Antibody variants against ribosomal protein uS8

A lysine in a loop of the small ribosomal subunit protein uS8 meets both chains of the antibody Fv examined here, pairing with a light-chain aspartate while resting against the third heavy-chain loop. The site around it spans neighboring loops, strands and the end of a helix. Every structure and every binding outcome described here is computed rather than measured.

Target sequence: MYGDMLARIRNGLMRKLTRVKVPYSAADLAILEALVKYGYITQVVRKGRGVKRIIDIELKYGEDGAPAVTMIKLISKPSRRVYAGYRDIKRSRQGYGRYILSTPQGIKSDSEVRREKIGGEMLFEIW

Starting design: VH: QITLKESGPTLVKPTQTLTLTCTFSGFSLSTAIVKVSWIRQPPGKALEWLASIYSKDEKSYNPSLKSRLTVTKDTSKNQVVLTMTNMDPVDTATYYCARNYSRFFAYWGQGTLVTVSS VL: DIQMTQSPSSLSTSVGDRVTITCRASQDIHINLAWYQQKPGKAPKLLIYDASKHRSGVASRFSGSGSGTDFTFTISSLQPEDVATYFCQQGLSKPSTFGQGTKLEIK

Predicted structure:
């Protein structure tokens, strides 16, 4: 589940690591590619073969050394999934953050689902 | 103060191999792992990204030029080296090295003009 | 490859005027866009990154906005030292690509 991957990112940023590695998962890769697109991490690279495949994540820091990600707050859990229609999604942190959703059309942010008028599962909030 | 400086030949004949060196000052490549990129600018034209290097195992090349490019990092000399084979007059350009900030180019060398001519 | 199209290709205006330059990406790059200033004979200088964030030491008269495919760079009040070529760069997809530039001159 993507919770472990997100925890490794948070822990890596707290330790000021340049890169962290996670086991390959197509679902995790889709989330990570969205985080690259939104500017929270710098790059992801798939490495290895078969069951030993990994995703190598390059973490992102500002010029002052501050991490690009301040916090990640999980919303959906395996025991309780949270869904929202596009009209129900409020702005994250008065516009400073993003909600990340799983939709029929892939991983999307709150602003994208609002613009495209689609709903989905609320995965986490990131800022 | 971090600075980058390109060095190498300014005149190259067609078919020859170009070797350019980017030397870091005010910072050690052996103590910090940073991404370094090579970008060129033909006279009067747009910038063109050539290659980037993070480590021996993590390099990337512009696909249109990949067969002609090699980038290496020599941490003992505080240098990054670009090699470009089979030079042609269309390769005449100012060549820059740059240190990346995320996916953008924050620190640039002053550039070196390389002319490819008989 | 993602094409970056700038407009206008050149422009001439007066000191104190507001300058607007646009950049369009051929596909969605979200906020992965930078703006550079390049004076004749000099290396590019990164001014704006992540579409709208100032690099340290960049004057407040420079700003950027936009996301997705349409981006705008603005100089709120043109100064004599701002004569340069300005260009955008997308950082989302390899190869990283640059706009062809906008040459800014003073009348």
């Amino acid at each position: 589940m993507y919770g472990d991957m997100l925890a490794r990112i948070r822990n890596g940023l707290m330790r000021k690591l340049t890169r962290v590695k996670v086991p390959y998962s197509a679902a995790d890769l889709a989330i990570l590619e969205a985080l690259v697109k939104y500017g929270y991490i710098t790059q992801v690279v798939r490495k290895g073969r078969g069951v030993k495949r990994i995703i190598d994540i390059e973490l992102k820091y500002g010029e002052d050394g501050a991490p690009a990600v301040t916090m990640i707050k999980l919303i959906s859990k395996p025991s309780r999934r949270v869904y929202a229609g596009y009209r129900d999604i409020k702005r994250s942190r008065q516009g400073y953050g993003r909600y990340i959703l799983s939709t029929p059309q892939g991983i999307k942010s709150d602003s994208e689902v609002r613009r495209e008028k689609i709903g989905g599962e609320m995965l986490f909030e990131i800022w | 103060q971090i600075t980058l400086k390109e060095s190498g030949p300014t005149l190259v004949k067609p078919t020859q191999t170009l070797t350019l060196t980017c030397t870091f000052s005010g910072f050690s490549l052996s103590t910090a792992i940073v991404k370094v990129s090579w970008i060129r600018q033909p006279p009067g034209k747009a910038l063109e990204w050539l290659a980037s290097i993070y480590s021996k195992d993590e390099k990337s090349y512009n696909p249109s030029l990949k067969s002609r490019l090699t980038v290496t990092k020599d941490t003992s000399k505080n240098q990054v080296v670009l090699t470009m084979t089979n030079m042609d007059p269309v390769d005449t350009a100012t060549y820059y090295c740059a240190r990346n900030y995320s996916r953008f180019f924050a620190y640039w060398g002053q550039g070196t003009l390389v002319t490819v001519s008989s | 490859d993602i094409q970056m199209t700038q407009s206008p290709s050149s422009l001439s205006t007066s000191v104190g005027d507001r300058v607007t330059i646009t950049c369009r990406a051929s596909q969605d790059i979200h906020i992965n866009l930078a703006w550079y200033q390049q004076k004749p004979g000099k290396a590019p200088k990164l001014l704006i990154y992540d579409a709208s964030k100032h690099r340290s030491g960049v004057a407040s008269r420079f700003s950027g906005s936009g996301s997705g495919t349409d981006f705008t760079f603005t100089i709120s009040s043109l100064q004599p030292e701002d004569v340069a070529t300005y260009f955008c760069q997308q950082g989302l997809s390899k190869p990283s690509t640059f706009g062809q530039g906008t040459k800014l001159e003073i009348k």

Numbering runs sequentially along each chain and follows no antibody scheme. Binder residues are labeled heavy or light.

The lysine is target K60, and its partners are light D50 and heavy S102. Farther along that loop, target E63 meets heavy Y101, light R55 and light S56. CDR-L1 lies against the target helix at K37 and Y38, while CDR-H2 faces target T18 and R19. Each step mutates the working design, meaning the best variant so far.

Step 1 combines heavy Y101L/light H30Y, and the pair is predicted to strengthen binding. In CDR-H3, heavy Y101 hydrogen-bonds to the backbone of target Y61 and lies against G62 and E63, whereas leucine keeps only the E63 contact. In CDR-L1, light H30 touches target K37 and Y38, and the tyrosine rests on Y38 alone. These reduced contacts do not explain the gain, and neither mutation can be credited separately. Both enter the working design.

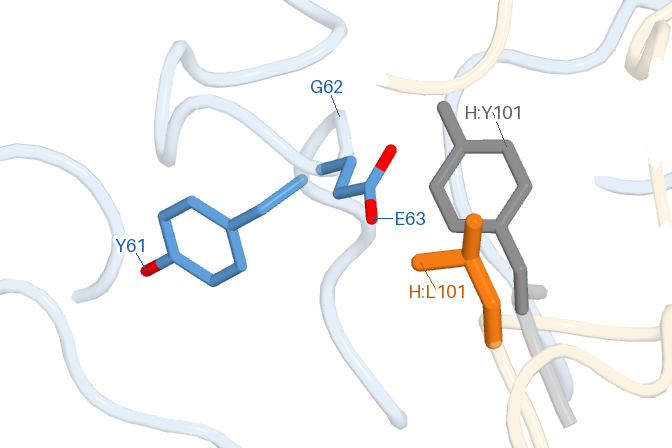
Heavy Y101L beside target Y61, G62 and E63, with the old side chain in gray, the new one in orange and target residues in blue. Dashes in these pictures mark polar contacts in a single prediction; the text goes by what most predictions agree on, which may be fewer bonds.

Step 2, heavy S102M, is strongly disfavored by the calculation. The CDR-H3 serine hydrogen-bonds to target T42 and sits against K60, but with methionine the antibody cannot be placed reliably. A longer, nonpolar side chain probably suits this spot poorly because it cannot replace the hydrogen bond. Serine stays.

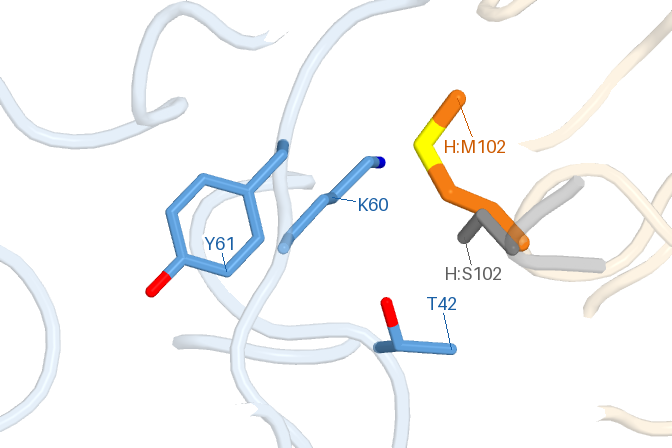
Heavy S102M with target T42, K60 and Y61.

Step 3 makes heavy L101F/light N32R, which is predicted to destabilize the complex severely. Beforehand, heavy L101 contacts target E63, and light N32 in CDR-L1 just grazes V36 and K37 on the target helix. The variant has no dependable binding geometry. Both replacements add bulk, and the arginine may bring positive charge near target K37, but either mutation could be responsible. Neither is kept.

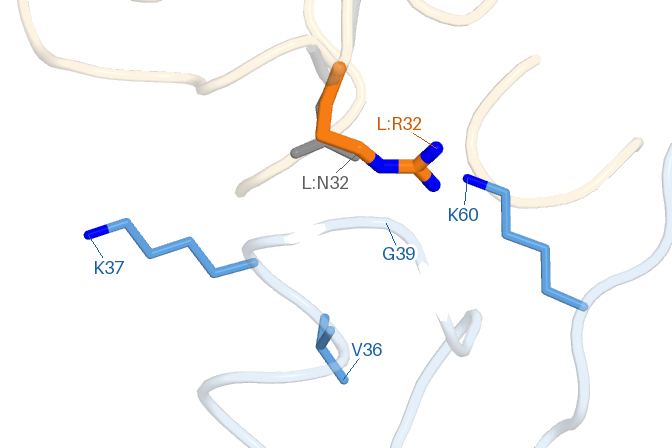
Light N32R, with the variant overlaid on the earlier design's pose, near target V36, K37, G39 and K60.

Step 4 changes adjacent CDR-H3 residues with heavy S102L/R103Y, and the predicted effect is strongly negative. In the working design both hydrogen-bond to target T42, the arginine to its backbone, although that arginine also lies near the like charge of target K60. The mutated antibody yields no trustworthy arrangement on the target. Losing this polar attachment to the strand is a plausible cause, consistent with step 2, though the two effects cannot be separated. The working design is unchanged.

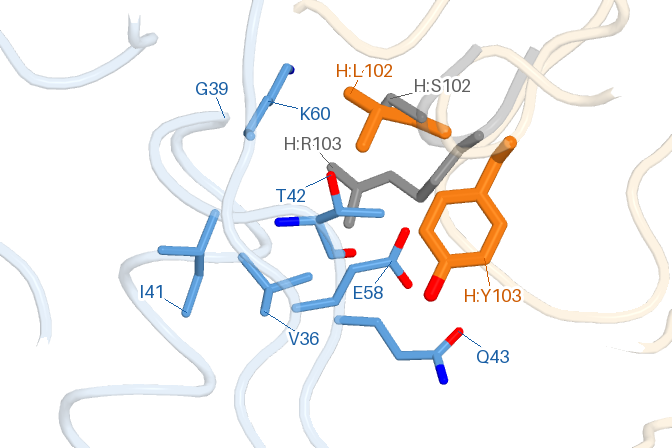
Heavy S102L/R103Y superimposed on the earlier design's pose, with target residues including T42, Q43, E58 and K60.

Step 5 is light D50S, which is predicted to weaken binding greatly. The CDR-L2 aspartate forms a salt bridge with target K60, and with serine there the placement of the whole antibody becomes uncertain. Serine is polar but offers no charge to balance the lysine. Since this mutation stands alone, the result suggests that the salt bridge anchors the interface. Light D50 is retained.

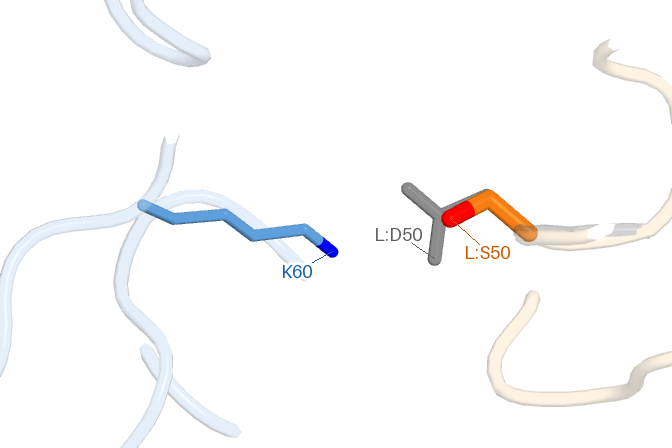
Light D50S and target K60, with the variant laid over the earlier design's pose.

Step 6 moves one residue over, into the framework, with light Y49R. Predicted binding is essentially unchanged. The tyrosine has no consistent contact with the target, and the arginine comes near the positive charge of target K60 without finding a partner. Any repulsion appears small or offset, perhaps because a flexible side chain can turn toward solvent. The working design keeps tyrosine.

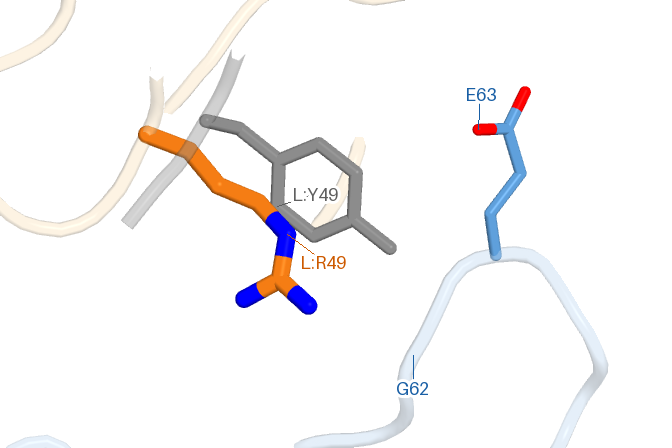
Light Y49R shown with target G62 and E63.

Step 7 introduces heavy E58K/light S56K and is predicted to diminish binding. Heavy E58 in CDR-H2 forms salt bridges with target R19 and K47 while lying near the acidic D56. Lysine reverses the pattern, pairing with target D56 but facing the two basic residues. In CDR-L2, the backbone hydrogen bond from light S56 to target E63 gives way to a glancing contact with D64. The charge reversal and the lost bond may both contribute, and both mutations are dropped.

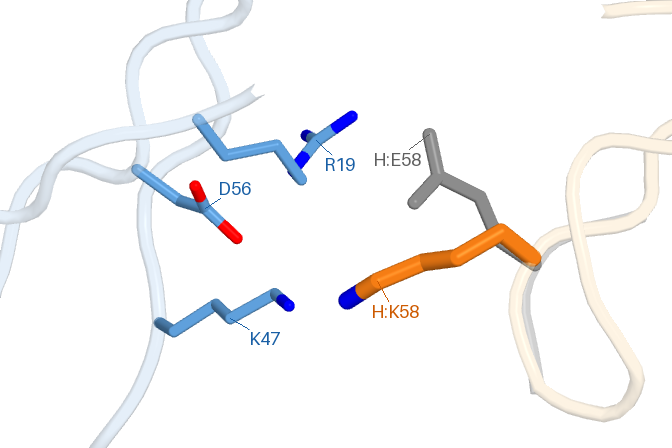
Heavy E58K among target R19, K47 and D56, with the old binder overlaid on the new pose.

Step 8 tries heavy S102N, and the calculation favors it. Asparagine still lies against target K60 but exchanges the serine's hydrogen bond to T42 for one to the backbone of Y61. Elsewhere, heavy R103 gains a salt bridge with target E58, light Y30 meets target V36, and the backbone of light L92 hydrogen-bonds to target Q43. A compact amide can supply polar bonding that methionine cannot, and it may let the neighboring loops settle more closely. Heavy N102 is carried forward.

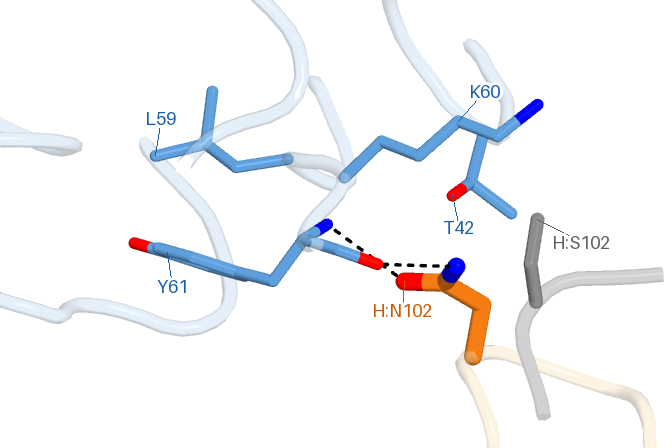
Heavy S102N with target T42, L59, K60 and Y61.

In step 9, heavy N102P is predicted to destabilize the complex sharply. Asparagine engages target K60 and the Y61 backbone, whereas the proline variant has no well-defined docking. Proline cannot donate a hydrogen bond and also restricts the backbone, so it may both remove the bond and distort CDR-H3. Asparagine remains.

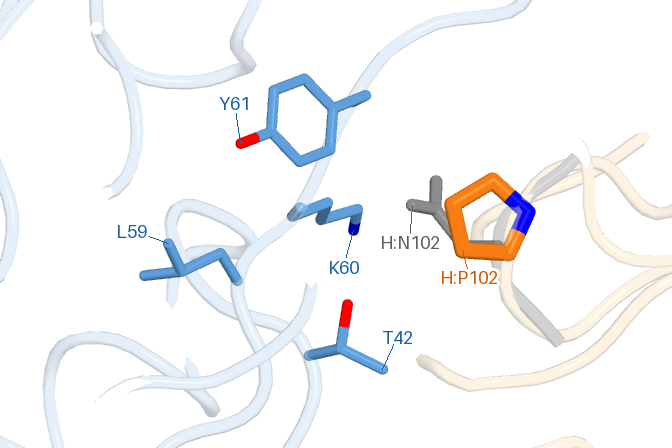
Heavy N102P beside target T42, L59, K60 and Y61.

Step 10 pairs heavy L101R/light L92S, with a large negative predicted effect. Heavy L101 rests against target G62 and E63, and light L92 in CDR-L3 hydrogen-bonds to target Q43 through its backbone. The variant's position is too uncertain to assign new contacts. Arginine might seem a match for target E63, and serine could in principle keep a backbone bond, so the old contacts leave the loss unexplained. The pair is set aside.

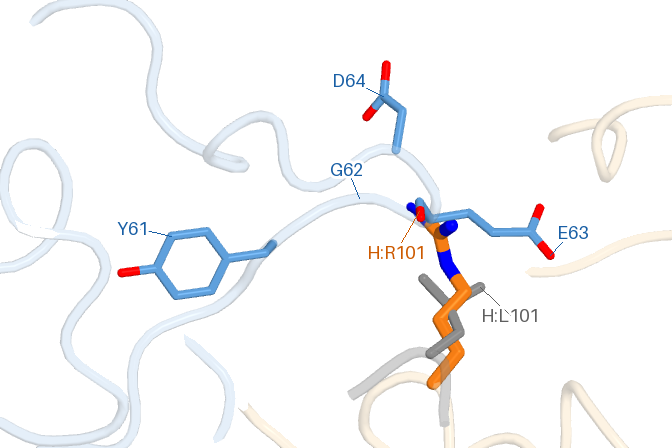
Heavy L101R next to target Y61, G62, E63 and D64.

Step 11 brings in heavy A32P/light K94R, which is predicted to boost binding substantially. In CDR-H1, alanine makes no lasting contact, while proline lies against target K16. In CDR-L3, arginine remains near the like charge of target R19, just as lysine does. Heavy R103 now rests against target Q43 instead of hydrogen-bonding to it, and light S56 adds a hydrogen bond to target E63. Proline may help by adding contact surface and stiffening its loop, but its contribution is not isolated from the arginine's. Both mutations join the working design.

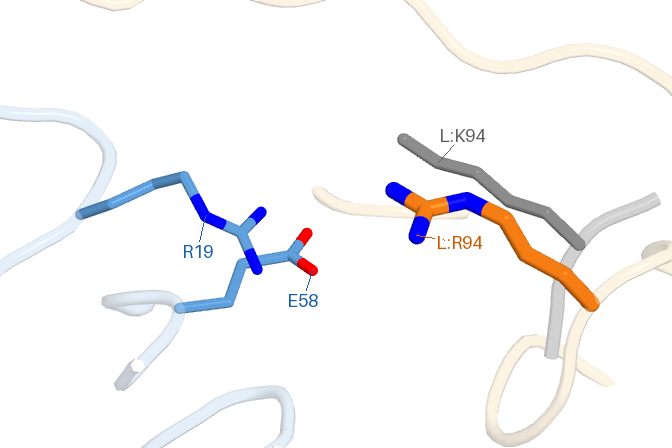
Light K94R with target R19 and E58.

Step 12 substitutes heavy E58H, and the calculation strongly disfavors it. At this stage the glutamate hydrogen-bonds to target T18 and lies alongside R19. Histidine preserves the R19 contact but loses the bond. Taken with step 7, this suggests that an acidic hydrogen-bond acceptor suits this basic patch, even when no direct salt bridge is modelled. Glutamate stays.

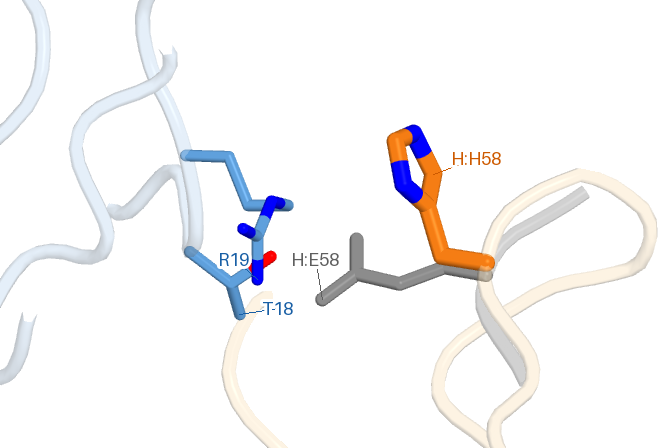
Heavy E58H beside target T18 and R19.

Step 13, heavy I33V/L101F, is predicted to weaken binding. Heavy I33 in CDR-H1 touches target K16, Y61 and G65, and the shorter valine keeps K16 and Y61 while trading G65 for T18. Phenylalanine contacts target G62 and E63 as leucine does, and heavy E58 regains a salt bridge with target R19. A poorer fit at either mutated position may outweigh that bridge, although the contacts do not settle which. Neither mutation is adopted.

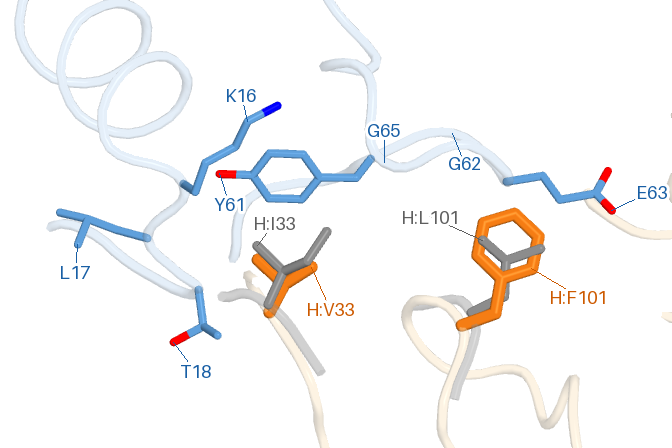
Heavy I33V/L101F with target K16, L17, T18, Y61, G62, E63 and G65.

For step 14, heavy Y54S/light R94Y, the predicted effect is negative. The ring of heavy Y54 in CDR-H2 rests on target T18, and serine makes no stable contact in its place. Tyrosine at light 94 removes the like charge near target R19 but finds no steady partner, while light I31 picks up a contact with target G39. The lost aromatic packing may cost more than these changes return, though the light-chain mutation could itself be unfavorable. The working design stays as it is.

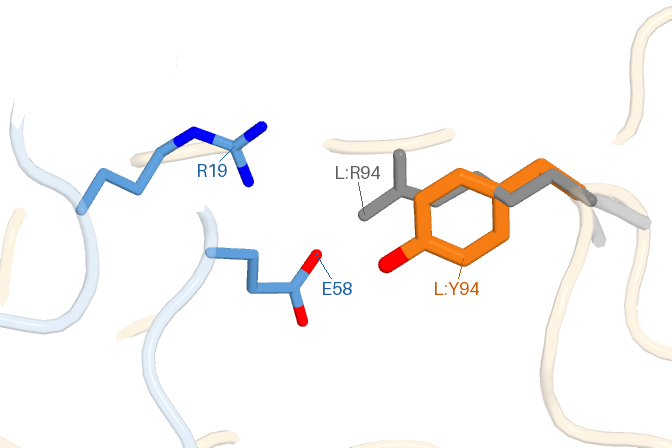
Light R94Y near target R19 and E58.

The best design overall is the one reached in step 11. It carries heavy A32P/Y101L/S102N and light H30Y/K94R, has a confidently modelled interface, and is predicted to bind far better than the starting design.

Final design: VH: QITLKESGPTLVKPTQTLTLTCTFSGFSLSTPIVKVSWIRQPPGKALEWLASIYSKDEKSYNPSLKSRLTVTKDTSKNQVVLTMTNMDPVDTATYYCARNLNRFFAYWGQGTLVTVSS VL: DIQMTQSPSSLSTSVGDRVTITCRASQDIYINLAWYQQKPGKAPKLLIYDASKHRSGVASRFSGSGSGTDFTFTISSLQPEDVATYFCQQGLSRPSTFGQGTKLEIK

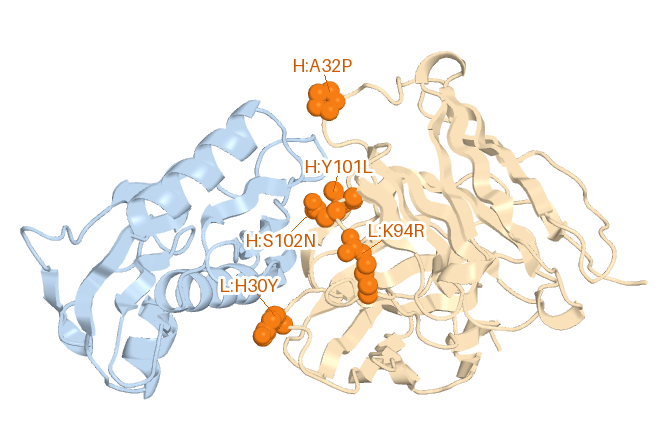
The whole final complex, with the target in pale blue, the binder in pale orange and side chains that differ from the start as orange spheres.

The predictions favor a binder that surrounds target K60 with polar partners: an aspartate at light 50 for the salt bridge, and a compact hydrogen-bonding residue at heavy 102, where asparagine does better than serine. Nearby, heavy R103 and K35 balance the charge of target E58, while light R55 and S56 engage target E63. On the T18 and R19 side, the calculation prefers glutamate at heavy 58.

Around these polar contacts, the favored design sets heavy P32 and I33 against target K16, heavy Y54 against T18, heavy L101 against G62 and E63, and light Y30 against the helix. Support for these nonpolar and aromatic choices, and for light R94, comes from paired mutations and is less specific.

The predictions argue most directly against methionine or proline at heavy 102, serine at light 50 and histidine at heavy 58. Combinations that put phenylalanine or arginine at heavy 101, leucine at heavy 102, arginine at light 32 or lysine at heavy 58 are also disfavored.